Editing a minibinder against a Deinococcus DksA C4-type domain protein

The target is a DksA C4-type domain-containing protein from Deinococcus, and the sequence used here may be just one domain of it.

Target sequence: MTSTDEQLLQDFFRIRVIADRAVLEVACLSWEGPHTPITTWETVEELRSGMDAQARARAALEDERWFGVCTLCGERNPNGWLMTLDDECICHRCAERHRQIVF

Starting binder, 68 residues: GRPMSFEEAEKLLEKFLKILEKYPKLKRHARILKKVLKNGKEGKLKNPRQDYYIMVRHIEKVLKRDLQ

Structure prediction before any mutation:
């Protein structure tokens, strides 16, 4: 697991306790329009007795519902930081730096 | 206001493509947009709404910055 993955675990996951239930959530960046980025927290799974929250979050890093890998830099990104250019999955930083996309 | 729909974004991007194609200095931007629209129509974009919204913002800024 890379240092980027450790940062994603810290920044994009949280445990929310509702009543006596614990739920692992992942932050999803999306858009309501060209100028309206939003962040929503989506349920990954309910954490039942005996489950390891960190292990479940690490498994979620591998889940295409929420994360992908930039083909230019090789770093894992939440799907909201990825776009498709020239049939490649490219993170926003690489799109800006190497394809001159203005964000 | 309500969010811009995917179809509204697509129509706006098609208008932007026509504008970009009028200016040789913007040819690179037109090529990129054309490919995004082609991939969107062919179902090849993982996040088509997001990609289209990014392109709307990008081309708006390019047009504001680079047209005389």
């Amino acid at each position: 697991m890379t240092s980027t993955d450790e940062q994603l675990l810290q920044d994009f996951f949280r445990i929310r306790v509702i009543a006596d239930r614990a739920v692992l959530e992942v932050a999803c960046l999306s858009w309501e329009g060209p100028h309206t980025p939003i962040t929503t927290w989506e349920t990954v799974e309910e954490l039942r007795s005996g489950m390891d929250a960190q292990a479940r979050a690490r498994a979620a890093l591998e889940d295409e519902r929420w994360f992908g890998v930039c083909t230019l830099c090789g770093e894992r990104n939440p799907n909201g930081w990825l776009m498709t250019l020239d049939d490649e999955c490219i993170c926003h930083r690489c799109a800006e730096r190497h394809r001159q996309i203005v964000f | 206001g309500r969010p811009m729909s995917f179809e509204e974004a697509e129509k706006l991007l098609e208008k932007f493509l026509k504008i970009l194609e009028k200016y040789p200095k913007l040819k690179r931007h037109a090529r990129i947009l054309k490919k995004v629209l082609k991939n969107g129509k062919e179902g090849k974009l993982k996040n088509p709404r997001q990609d289209y919204y990014i392109m709307v913002r990008h081309i708006e800024k390019v047009l504001k910055r680079d047209l005389q």

The site spans strands, loops and a little helix. It includes the target's stretch from Trp31 to His35, a run from Asn79 to Thr84 followed by the acidic Asp86 and Asp87, and the hydrophobic tail of Ile101, Val102 and Phe103. The binder meets it with its second and third helices, the loop between them and its N-terminal segment.

All structures and effects here are computed, so each verdict comes from a prediction and none from an assay. Each mutant is built on the best design so far, called the reference, and compared with it. At first, that is the starting binder.

It seems from the prediction that Arg31Phe + Asp51Ile, placed in the reference, is very unfavorable to binding. The binder's Arg31, in helix 2, forms a salt bridge with the target's Asp86, while its Asp51, in helix 3, rests against target Met83 and hydrogen bonds to the Thr84 backbone. Neither hydrophobic replacement can supply those polar bonds. The mutant has no reliable pose, and either edit could be responsible.

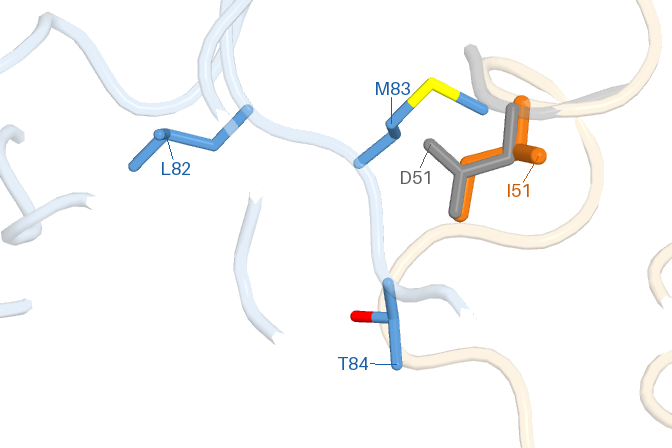
Asp51Ile beside target Leu82, Met83 and Thr84, with the old side chain in gray, the new one in orange and target residues in blue. Each close-up shows one of several predicted models, with close polar atoms joined by dashes; the text counts only contacts that most of the models share.

Where Leu45Phe + Tyr53Asp is made, predicted affinity falls steeply. The binder's loop residue Leu45 touches target Thr84, and its Tyr53, in helix 3, lies across the target from Trp31 to Pro34. Aspartate would trade that broad ring for a small charge near target Glu32, and phenylalanine may crowd the loop. With no settled pose, both ideas remain guesses.

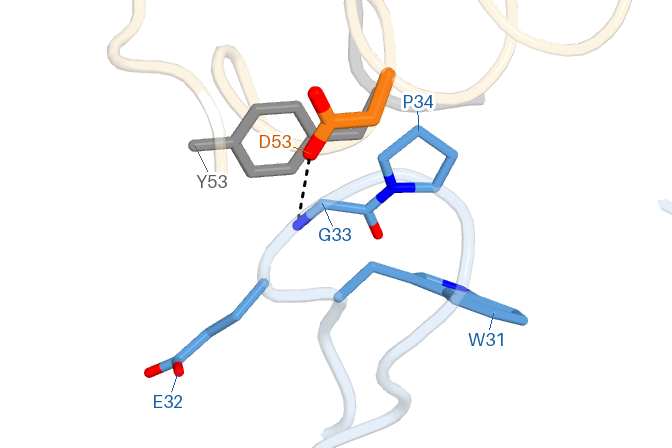
Tyr53Asp beside target Trp31, Glu32, Gly33 and Pro34.

The modelled interaction of the Lys35Tyr + Gln50Thr mutant loses much of its strength against the reference. The binder's Lys35 pairs with target Asp87, and its Gln50 touches target Trp31 while hydrogen bonding to the backbone of Asn79, Gly80 and Leu82. Tyrosine lacks the charge, and threonine probably lacks the reach. The complex can no longer be modelled with confidence.

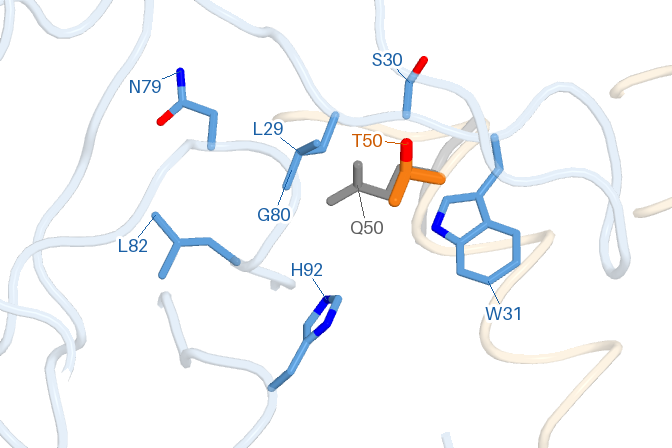
Gln50Thr among target residues including Trp31, Asn79, Gly80 and Leu82.

His29Phe appears inconsequential for predicted binding. The binder's His29, in helix 2, only grazes target Gln100, and phenylalanine finds no lasting partner, so this position probably contributes little. The binder's Lys46 picks up contacts with target Asn79, Leu82 and Thr84, but with no net benefit, and the reference stays.

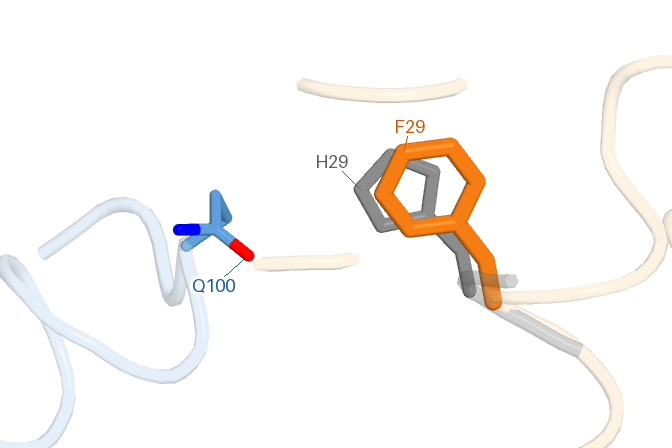
His29Phe near target Gln100.

With Lys46Leu + Asn47Ser, computed affinity slips. In the binder's loop, Lys46 donates hydrogen bonds to target Asn79 and the Glu64 backbone, whereas Asn47 hardly reaches Asn79. A leucine side chain cannot donate such bonds, making it the likelier cause, although the edits are not separated and the mutant's pose is uncertain.

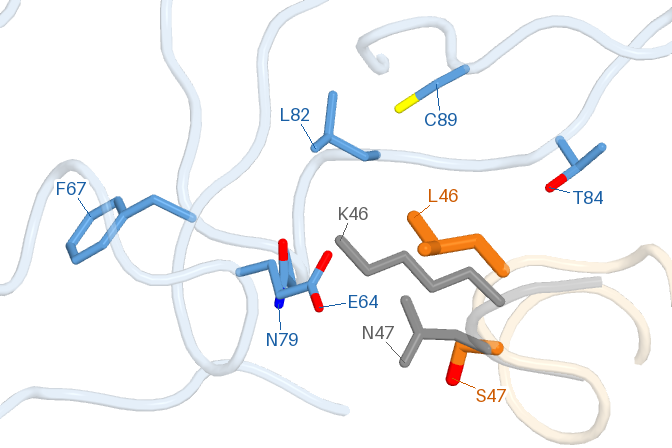
Lys46Leu and Asn47Ser near target Glu64, Phe67, Asn79, Leu82, Thr84 and Cys89.

The interaction made by the Gln50Asn + Tyr53Met mutant is predicted to gain strength over the reference. The shorter Asn50 gives up the backbone bonds to target Asn79 and Gly80, keeps the one to Leu82 and adds a hydrogen bond to Trp31. Flexible Met53 still covers target Trp31, Gly33 and Pro34, though no longer Glu32. Nearby, the binder's Arg49 bonds to the Glu32 backbone and its Ile54 reaches Trp31. The two smaller side chains may let helix 3 fit better around the tryptophan. Both are carried forward in the new reference.

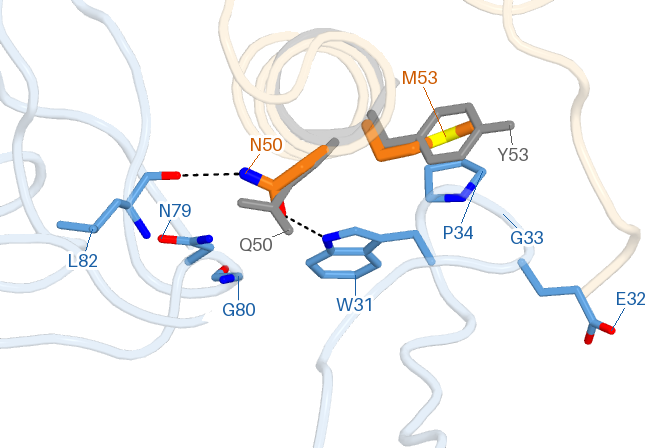
Gln50Asn and Tyr53Met with target residues including Trp31, Pro34, Gly80 and Leu82.

In the model, Met4Gln + Asn39Gln seems highly unfavorable to binding. The binder's Met4, near its N-terminus, sits against target Pro34 and makes a backbone-to-backbone hydrogen bond with Glu32. Polar Gln4 keeps neither contact, and the binder's Asn50 also loses its bonds to target Trp31 and Leu82. In helix 2, Gln39 retains the hydrogen bond that Asn39 makes to target Asp87, so the visible damage lies mostly elsewhere.

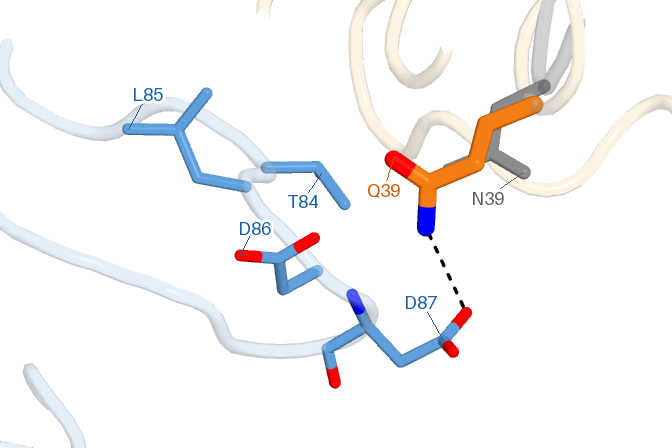
Asn39Gln beside target Thr84, Leu85, Asp86 and Asp87.

Where Asn39Gln is made alone, expected affinity drops. The bond to target Asp87 again survives, but the binder's Ile54 loses touch with target Trp31. An extra methylene may shift the binder, though the local contacts do not explain the loss. Since the double mutant fares worse still, Met4Gln probably carries a cost of its own.

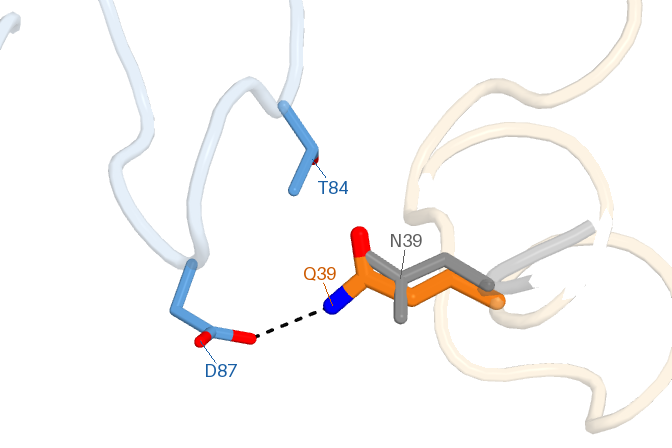
Asn39Gln beside target Thr84 and Asp87.

The Asn39Asp + Glu60Lys mutant keeps roughly the modelled strength of the reference. Asp39 replaces the hydrogen bond to target Asp87 with a nearby like charge, and Lys60, in helix 3, only brushes target His35, to which Glu60 is hydrogen bonded. Both changes look costly, so either these bonds matter little or something offsets their loss. Neither edit is kept.

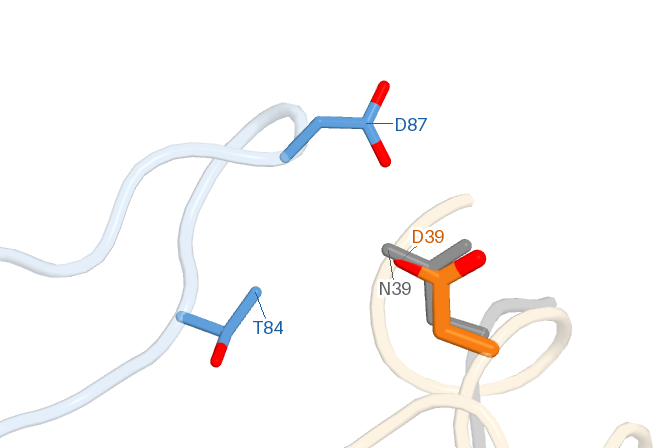
Asn39Asp beside target Thr84 and Asp87.

Met4Asn + Asn47Tyr, placed in the reference, seems strongly unfavorable to predicted binding. The binder's Tyr47 gains packing and a hydrogen bond with target Asn79, where asparagine has little contact. Asn4, however, loses the hold on target Glu32 and Pro34, and the binder's Asn50 loses its original hydrogen bonds. The same losses accompany Gln4, which suggests that a hydrophobic residue here helps seat the binder, though neither edit at position 4 is tested alone.

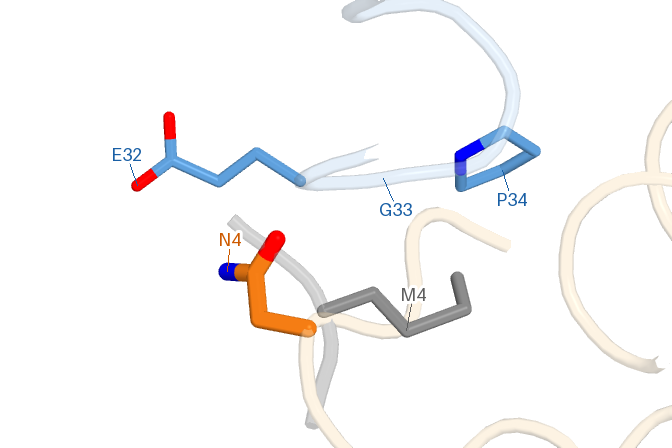
Met4Asn beside target Glu32, Gly33 and Pro34.

Where Asn39Asp is made by itself, computed affinity is preserved, and the reference is unchanged. Aspartate again sits near the like charge of target Asp87, yet it is tolerated, while glutamine keeps the hydrogen bond and does worse. Side-chain length therefore seems to matter more at position 39 than that bond. The result also suggests that Glu60Lys has little effect in the double mutant.

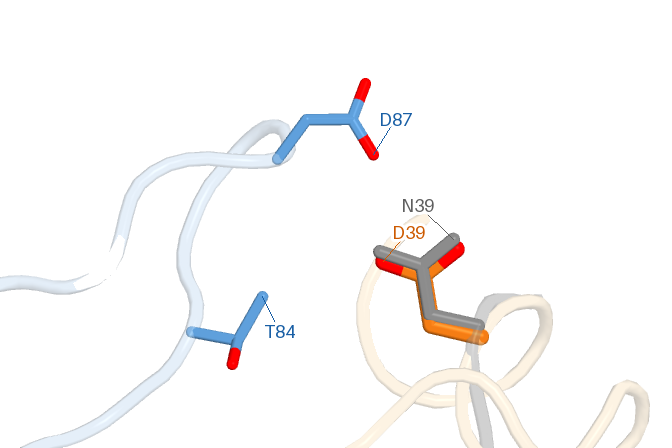
Asn39Asp with target Thr84 and Asp87.

The predicted interaction of the Met53Gln + Arg57Gln mutant is far weaker than that of the reference. Gln53 touches target Trp31 but loses Gly33 and Pro34. Further along helix 3, Gln57 keeps the arginine's contact with Trp31 and its bond to the Pro34 backbone, but loses the packing on Pro34 and a hydrogen bond to His35. The binder's Met4 and Arg49 also lose their bonds to this stretch. Uncovering the nonpolar proline ring plausibly loosens the whole patch.

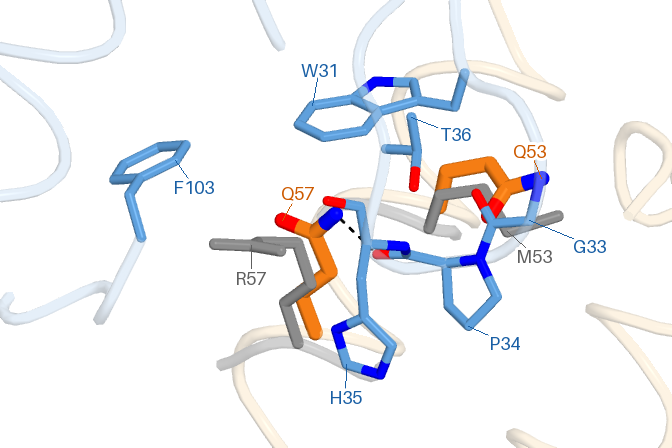
Met53Gln and Arg57Gln with target residues including Trp31, Gly33, Pro34 and His35.

It seems that Lys35Arg + Arg57Gln is unfavorable to modelled binding. The binder's Arg35 preserves the salt bridge to target Asp87. With Met53 present, Gln57 still lies against target Trp31 and Pro34, but it again lacks the bond to His35, and the binder's Ile54 leaves Trp31. Arg57Gln is common to two weakened mutants, so the arginine's reach may be useful, although its effect is not isolated.

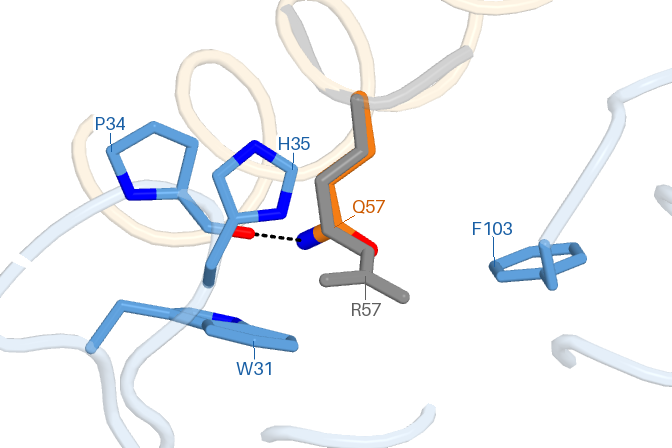
Arg57Gln beside target Trp31, Pro34, His35 and Phe103.

With Gly1Leu + Arg31His, predicted affinity declines. The binder's first residue only skims the target near Thr36, whether it is glycine or leucine. Its His31, shorter than arginine and mostly uncharged, loses the salt bridge to target Asp86, and its Lys35 switches from Asp87 to Asp86. One positive charge now serves an acidic pair that had two, which is the likelier source of the loss.

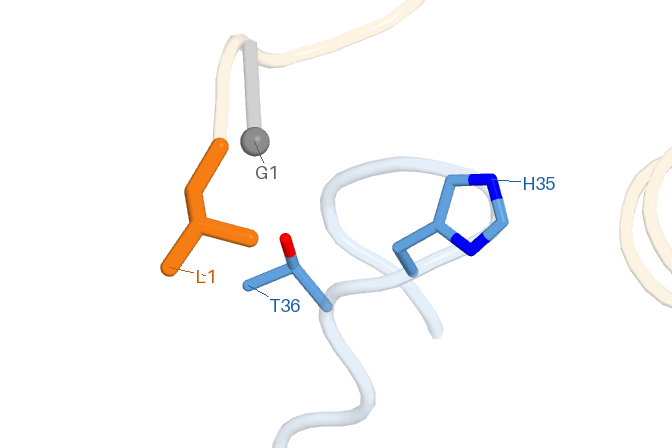
Gly1Leu near target His35 and Thr36.

The Phe16Gly + Lys46Arg mutant gains computed strength over the reference. In the reference, the binder's Lys46 makes only a glancing contact with target Thr84. Arg46 hydrogen bonds to target Asn79 and the Phe67 backbone, and bonds through its own backbone to Thr84, although the binder's Asn50 loses two hydrogen bonds. Arginine's broad, donor-rich tip seems well suited here. Position 16, in helix 1, has no steady target contact before or after, but an indirect effect cannot be excluded. Both edits enter the reference.

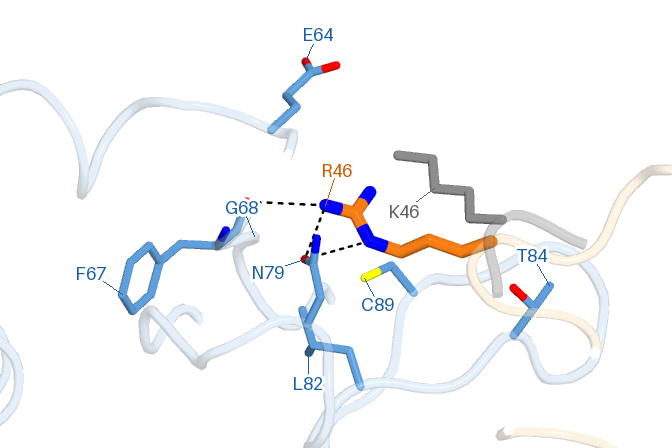
Lys46Arg among target residues including Glu64, Phe67, Asn79 and Thr84.

Met53Leu + His58Met appears very unfavorable to binding in the prediction. Branched Leu53 touches target Trp31 and Gly33 but, like Gln53, misses Pro34. Met58, in helix 3, still lies against target Ile101 and Val102, but lacks the histidine's hydrogen bond to the Val102 backbone. The binder's Lys35 and Asn39 also let go of target Asp87. Hydrophobicity alone seems insufficient, and shape, the lost bond or both may be responsible.

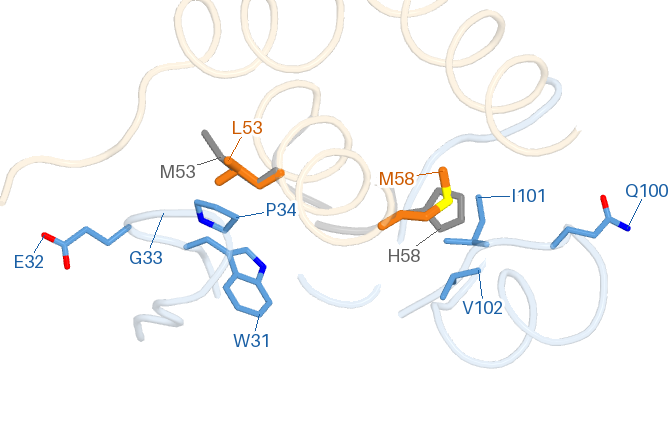
Met53Leu and His58Met with target residues including Trp31, Pro34, Ile101 and Val102.

Where Arg49Phe is made, the binder's predicted affinity climbs. Arg49, in helix 3, hydrogen bonds to the backbone of target Trp31 and Glu32, whereas Phe49 packs against the tryptophan. The binder's Asn50 regains its bond to Trp31, and its Arg46 adds one to the target's Glu64 backbone. Covering an aromatic side chain is apparently worth more here than the arginine's bonds, for which water may compete. This single edit is kept.

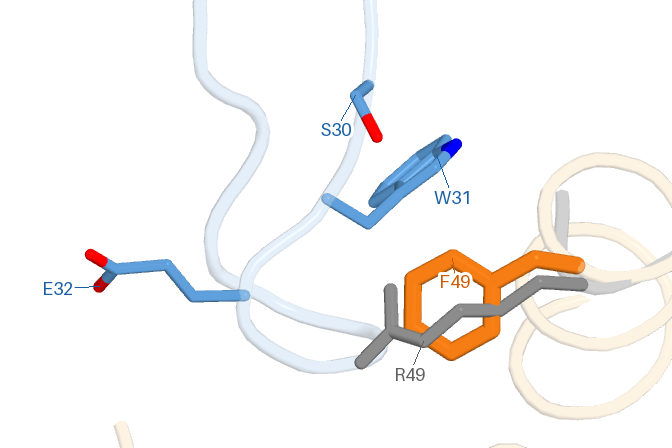
Arg49Phe beside target Ser30, Trp31 and Glu32.

The best design overall carries Phe16Gly + Lys46Arg + Arg49Phe + Gln50Asn + Tyr53Met. It is predicted to bind far better than the starting binder, with a confidently modelled interface.

Final sequence: GRPMSFEEAEKLLEKGLKILEKYPKLKRHARILKKVLKNGKEGKLRNPFNDYMIMVRHIEKVLKRDLQ

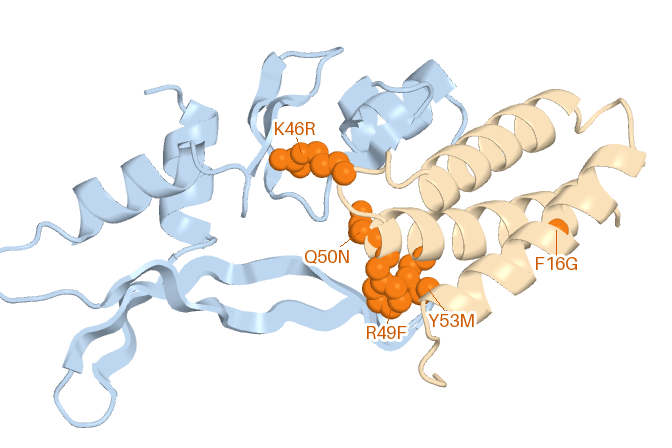
The whole final complex, with the target in pale blue, the binder in pale orange and side chains that differ from the start as orange spheres.

The predictions favor a binder that encloses the target's Trp31 and Pro34, with an aromatic ring at position 49, a short amide at 50, methionine at 4 and 53, and arginine at 57. They also favor arginine at 46 to bond with the target's Asn79 and nearby backbone, and positive charges at 31 and 35 facing its Asp86 and Asp87. The binder's Asp51 and His58 bond to the target backbone at Thr84 and Val102, while its Ile54 provides hydrophobic contact with target Met83, His92 and Phe103. Binder positions 29 and 60 look more permissive.

The models argue against lengthening position 39 to glutamine, placing a polar amide at 4, uncovering the target's Pro34, or removing the charges and hydrogen-bonding groups at 31, 35, 46, 51 and 58. Most of these preferences rest on paired edits, and only the gain from Phe49 and the cost of Gln39 are isolated among them.